Engineer: The target is a C4-type zinc ribbon domain-containing protein from Gemmatimonadetes.

Target sequence: MDQQLELLLEIQDLRMQRRGLTDGTLTDLEAEVFDIKIEDAIRSLDEKVEQLAQKLTRGIRERYRRIADKAPRVVAPVINGICYGCFVAVSTARASEADRNLRVESCEYCGCFLYHVG

Starting minibinder: SSLIKERFLELGNETIKLFEKRIKEGDPKSKKTKKIKKALKKIKERVKQIEETDDLEKLKKYKQQIAFLGYMSLGPDDPELKKIFIKYGNVV

This is the structural model for those sequences.
Amino acid sequence: MDQQLELLLEIQDLRMQRRGLTDGTLTDLEAEVFDIKIEDAIRSLDEKVEQLAQKLTRGIRERYRRIADKAPRVVAPVINGICYGCFVAVSTARASEADRNLRVESCEYCGCFLYHVG
Amino acid sequence: SSLIKERFLELGNETIKLFEKRIKEGDPKSKKTKKIKKALKKIKERVKQIEETDDLEKLKKYKQQIAFLGYMSLGPDDPELKKIFIKYGNVV
Repeated sequence: MDQQLELLLEIQDLRMQRRGLTDGTLTDLEAEVFDIKIEDAIRSLDEKVEQLAQKLTRGIRERYRRIADKAPRVVAPVINGICYGCFVAVSTARASEADRNLRVESCEYCGCFLYHVG
Repeated sequence: SSLIKERFLELGNETIKLFEKRIKEGDPKSKKTKKIKKALKKIKERVKQIEETDDLEKLKKYKQQIAFLGYMSLGPDDPELKKIFIKYGNVV
């Protein structure tokens, strides 16, 4: 897997964690396991996301920030040739398994970075 | 949804294996090891819940709760935890 794509996937996971702190996904868990303040958890996640974003190359980081400003999802899975960011089929030329996830790709329709799952 | 359920079960089972490894490596009397043991119990409960449902929103919720338990217990920089979530977690 391309190292820049790996950074983007890690960022995507942390952004999903951050959203879970405010949308009710994690609220019943916090009372049971951890004595933490939500604000401190959010700050920690935001700091880590920024650290990872600084490891992106300039061109990829600029693209990441434009997507991240507008949407919660910056990386979309590709399942059976379909981008799950916008549900439009990806190009047949990009369906090759030999080079899947070996370079940073973007969806031609929605602009999300692509992660090929199957 | 069977691909998503399979990936989230693998995520859960690999996280359990990692937590068991960290407990074996850790000082059994430390606050960190006790916290890992408590979180492991909750992770096992979520894996069982994943096994028992095909509801996509519940699958997402339980996977996200496992990820949070992992992150809060092992820290943001645990390289083995990161590999598990990158490999199995980004399918929705």

Analyst: Every structure and every effect on binding here is computed, not measured.

Engineer: What does Q64R, in the binder's third helix, do in the first trial?

Analyst: It is predicted to diminish binding. Glutamine hydrogen-bonds to the backbone of target M16 and rests against T25. Arginine only packs against M16 and bonds to T25 instead. Despite new contacts elsewhere, losing that backbone bond may be the cost.

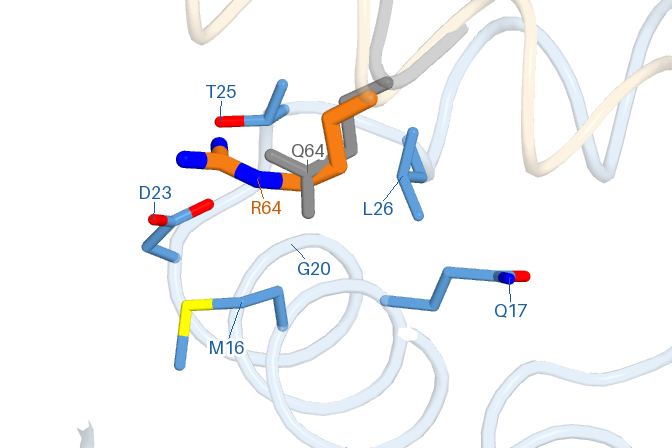
Binder mutation Q64R near target M16 and T25, with the old side chain gray, the new one orange and target residues blue. Each close-up shows one of several predicted models, with close polar atoms joined by dashes; the discussion ignores those that don't recur across predictions.

Engineer: What about A39S/Q64N/D77A/I86T?

Analyst: Predicted binding falls sharply, and no reliable bound arrangement emerges. The mutations alter the residues that meet target M16, pair with K48 and pack against M1, E6 and L9, but the blame cannot be divided. The starting design remains the current lead.

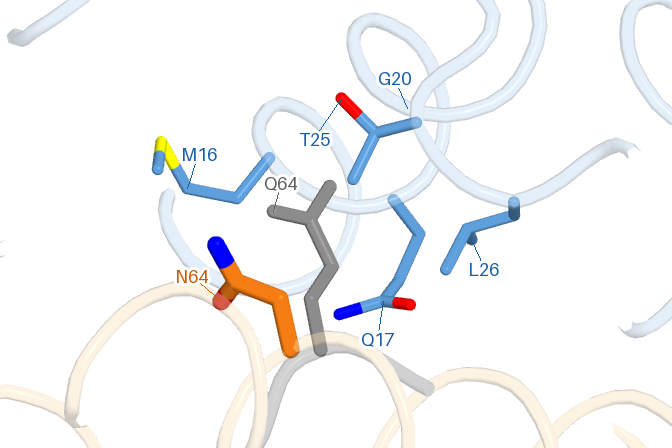
Q64N beside target M16, Q17 and T25.

Engineer: And D77Y, in the loop after the third helix?

Analyst: This mutation is expected to diminish binding. Aspartate forms a salt bridge with target K48. Tyrosine still touches that lysine but is uncharged, which suggests packing is a poor substitute for the charge pair.

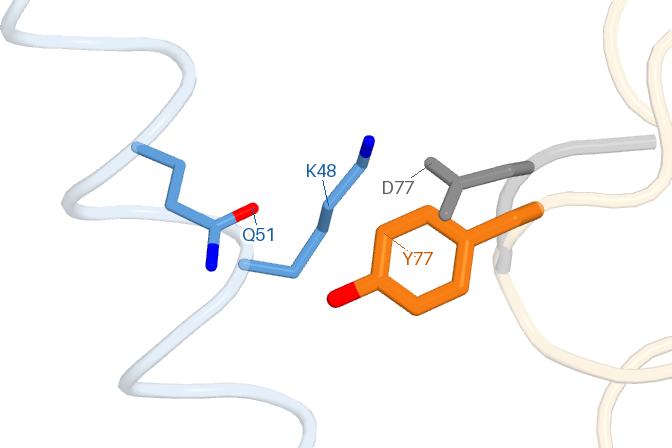
D77Y beside target K48 and Q51.

Engineer: How does F68V fare in the third helix?

Analyst: Binding is predicted to diminish. Phenylalanine spans target L21, L26, F34 and I36, and its backbone hydrogen-bonds to Q17. Valine retains only L26, so it is probably too small for this broad hydrophobic patch.

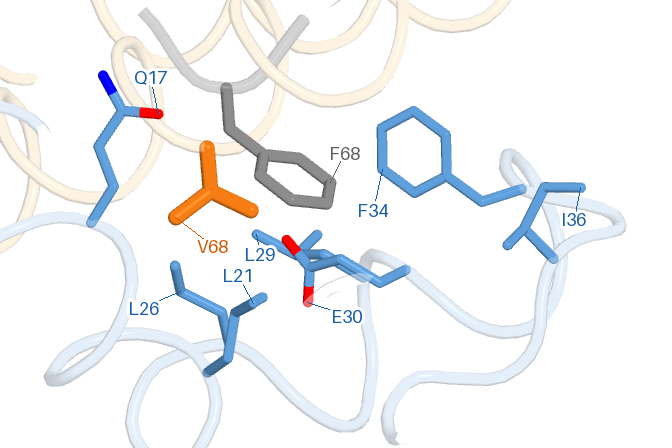
F68V among target L21, L26, F34 and I36.

Engineer: What happens with I86M in the fourth helix?

Analyst: It diminishes predicted binding, although both side chains lie against target M1, E6 and L9. Elsewhere, binder K38 gains contacts with target E32 and V33, F68 reaches E30, and Q65 loses its bond to D28. The contacts offer no clear cause, though branched isoleucine may fit more snugly than flexible methionine.

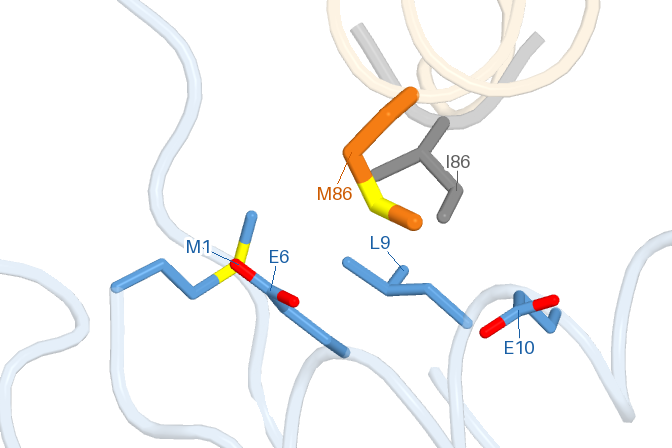
I86M near target M1, E6 and L9.

Engineer: And K35R, in the second helix?

Analyst: That is predicted to boost binding greatly, and it becomes the current lead. Both residues pack against target F34, where arginine's flat, charged tip may suit the aromatic ring. Binder K38 also gains a bond to the backbone of target E32 and touches V33. However, the same shifts accompany I86M, so they cannot alone explain the gain.

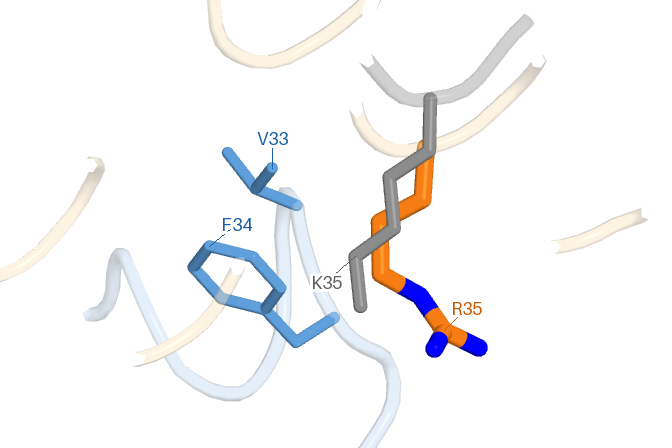
K35R beside target V33 and F34.

Engineer: With R35 in place, what does K42Y do further along that helix?

Analyst: The prediction is a steep drop in binding. In the current lead, this lysine forms a salt bridge with target E32 and lies against V33. Tyrosine keeps only the V33 contact, so the positive charge appears to matter.

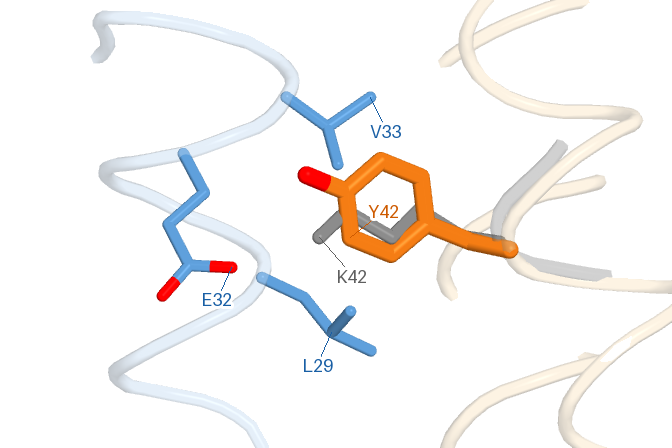
K42Y near target L29, E32 and V33.

Engineer: What about Q65H in the third helix?

Analyst: It is predicted to diminish binding greatly. Like glutamine, histidine bonds to the backbone of target T25 and packs against L26 and L29, so its own contacts do not explain this. Nearby, binder F68 loses target A41 and binder Y71 loses its bond to the S44 backbone, perhaps reflecting a shifted helix.

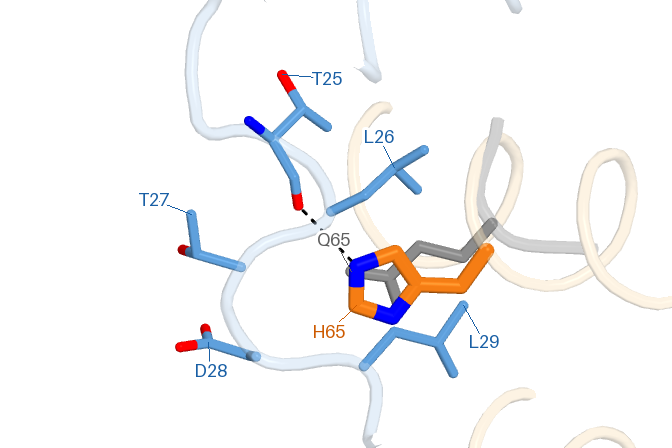
Q65H beside target T25, L26 and L29.

Engineer: And L69F, one turn along?

Analyst: Modelled binding is greatly diminished. Leucine nestles against target L29, V33 and F34, whereas phenylalanine misses V33. Binder F68 and Y71 lose the same contacts as in the previous trial. The ring may be too bulky to let the helix settle.

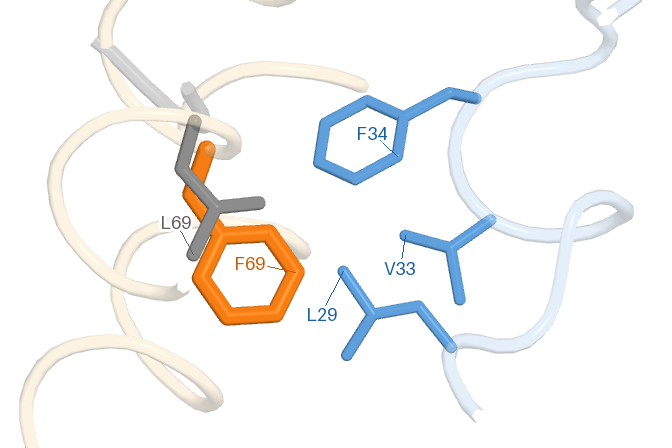
L69F against target L29, V33 and F34.

Engineer: How does Q64N/Q65H/Y71F/F85I turn out?

Analyst: Together they are predicted to boost binding, and all four join R35 in the current lead. The shorter N64 bonds to the backbones of both target M16 and Q17, where glutamine bonds only to M16. H65 keeps glutamine's contacts. F71 gives up tyrosine's hydrogen bonds to target S44 but packs against L14, S44, L45 and K48. In the fourth helix, I85 rests on target D13, which phenylalanine only grazes.

No single mutation can take the credit. Q65H alone fares badly and Q64N belongs to an earlier losing set, so context may matter.

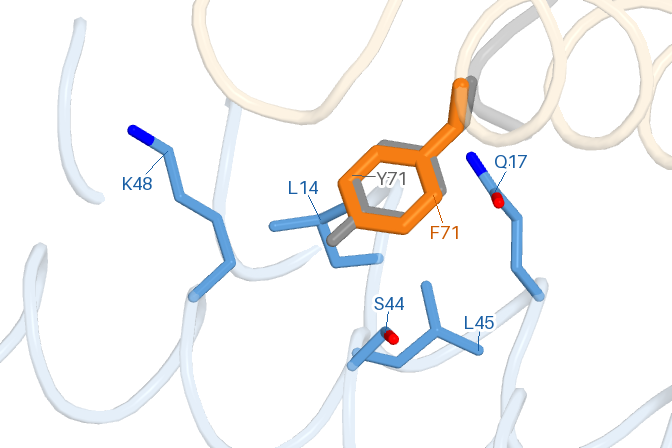
Y71F among target L14, S44, L45 and K48.

Engineer: What does A67L do in the third helix of that design?

Analyst: It is expected to diminish binding severely. Alanine sits against target Q17, while the larger leucine makes only glancing contact with D13 and Q17. Binder N64 loses both backbone bonds, and binder K63 loses its salt bridge with target D13. The extra bulk probably holds the surfaces apart.

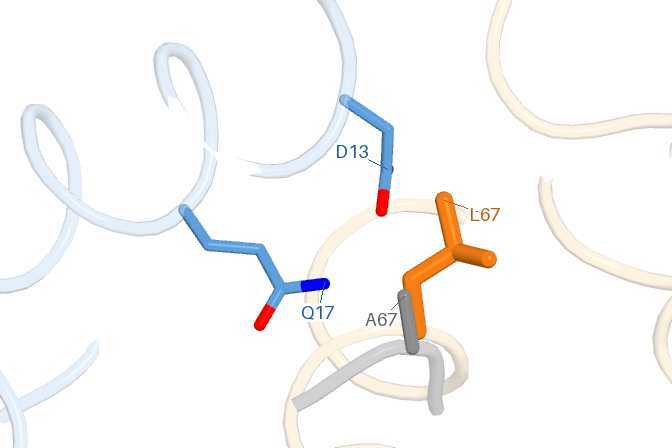
A67L near target D13 and Q17.

Engineer: And R7D, in the first helix?

Analyst: Predicted binding is essentially unchanged, so the current lead stays. Arginine only brushes target Y115, V117 and G118, and aspartate makes no lasting contact. Tolerating a charge reversal suggests this position contributes little.

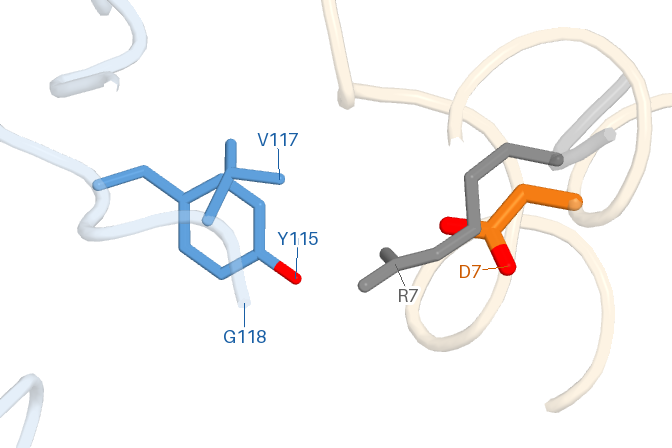
R7D near target Y115, V117 and G118.

Engineer: What about R46F/K61L/A67N/F68Q?

Analyst: A large loss of binding is predicted. F46 and L61 turn faint contacts with target L29 and T25 into packing, and N67 bonds to D13. But Q68 keeps only L26 and a hydrogen bond to E30, abandoning most of phenylalanine's hydrophobic patch. Binder K63 and N64 also lose their salt bridge and backbone bonds, as with A67L. Positions 67 and 68 are plausible causes, though neither is isolated here.

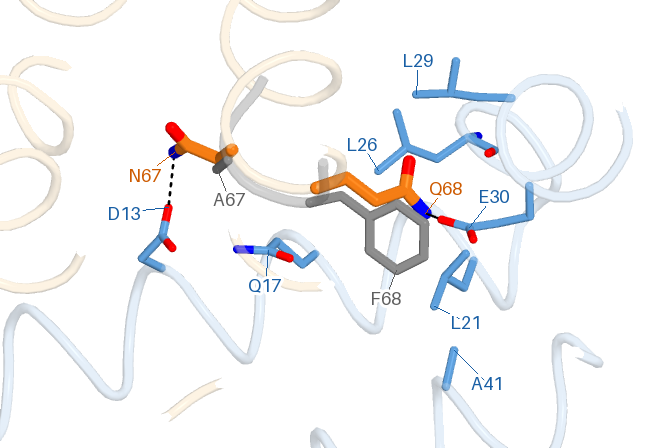
F68Q and A67N near target D13, Q17, L26 and E30.

Engineer: And A39G/K61R/F68M/L69P?

Analyst: This set is predicted to diminish binding markedly. Positions 39 and 61 remain marginal contacts. M68 keeps much of phenylalanine's patch but loses target E30 and A41, while P69 retains L29 and loses V33 and F34. Proline and glycine can also destabilize helices, so several causes are possible.

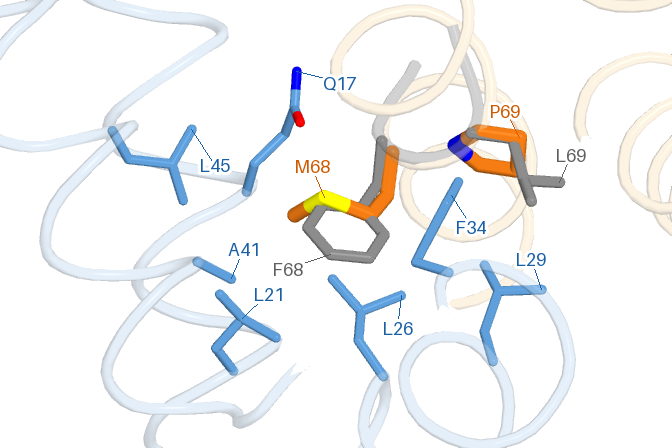
F68M and L69P near target L21, L26, L29 and F34.

Engineer: What does R7Y do?

Analyst: It leaves expected binding about level and is not carried forward. Tyrosine packs against target V117, which arginine only skims, while binder N90 loses target Y115. As with R7D, the position seems peripheral.

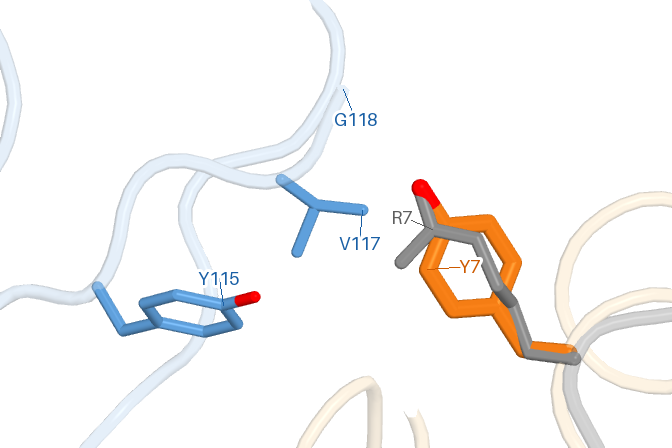
R7Y near target Y115, V117 and G118.

Engineer: And K38W, in the second helix?

Analyst: Binding is predicted to diminish steeply. Lysine bonds to the backbone of target E32 and packs against V33, while tryptophan keeps only the packing. Binder N64 also loses both backbone bonds and binder F68 loses target F34, suggesting that the large ring disturbs the wider fit.

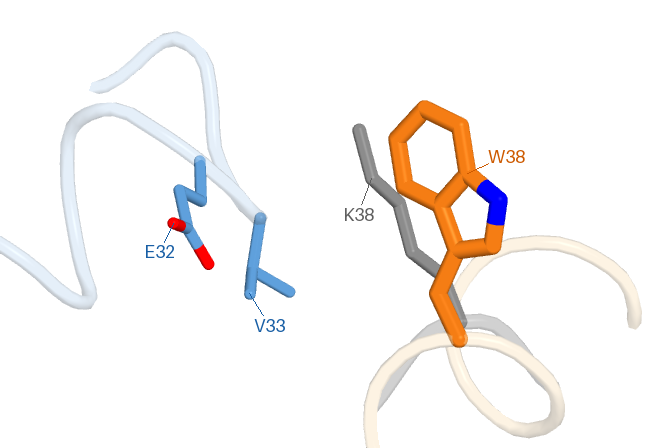
K38W beside target E32 and V33.

Engineer: Which design is best overall?

Analyst: The one carrying K35R/Q64N/Q65H/Y71F/F85I. It is predicted to bind far better than the start, with a confidently modelled interface.

Final sequence: SSLIKERFLELGNETIKLFEKRIKEGDPKSKKTKRIKKALKKIKERVKQIEETDDLEKLKKYKNHIAFLGFMSLGPDDPELKKIIIKYGNVV

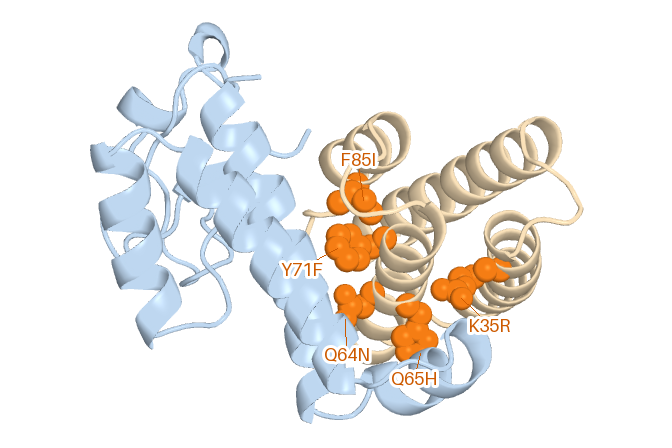
The final complex, with the target pale blue, the binder pale orange and side chains that differ from the start as orange spheres.

Engineer: So what does this target want from a binder?

Analyst: The predictions favor a closely fitted hydrophobic face on the third helix. Binder F68 supplies a large ring against target L21, L26 and F34, L69 a medium aliphatic side chain against L29, V33 and F34, and F71 a ring against L14 and L45. Beside them, the predictions favor a small residue at 67 and polar groups at 64 and 65 that reach the target's backbone, with N64 and H65 supported only as part of their set.

Around that core, they favor arginine at binder position 35 against target F34, lysines at 38 and 42 toward E32, aspartate at 77 opposite K48, and isoleucine at 86 against the target's first helix. Position 7 tolerates varied chemistry. The changes to avoid are shrinking F68, adding bulk at 67 or 69, and replacing the charged residues at 38, 42 or 77 with aromatic rings.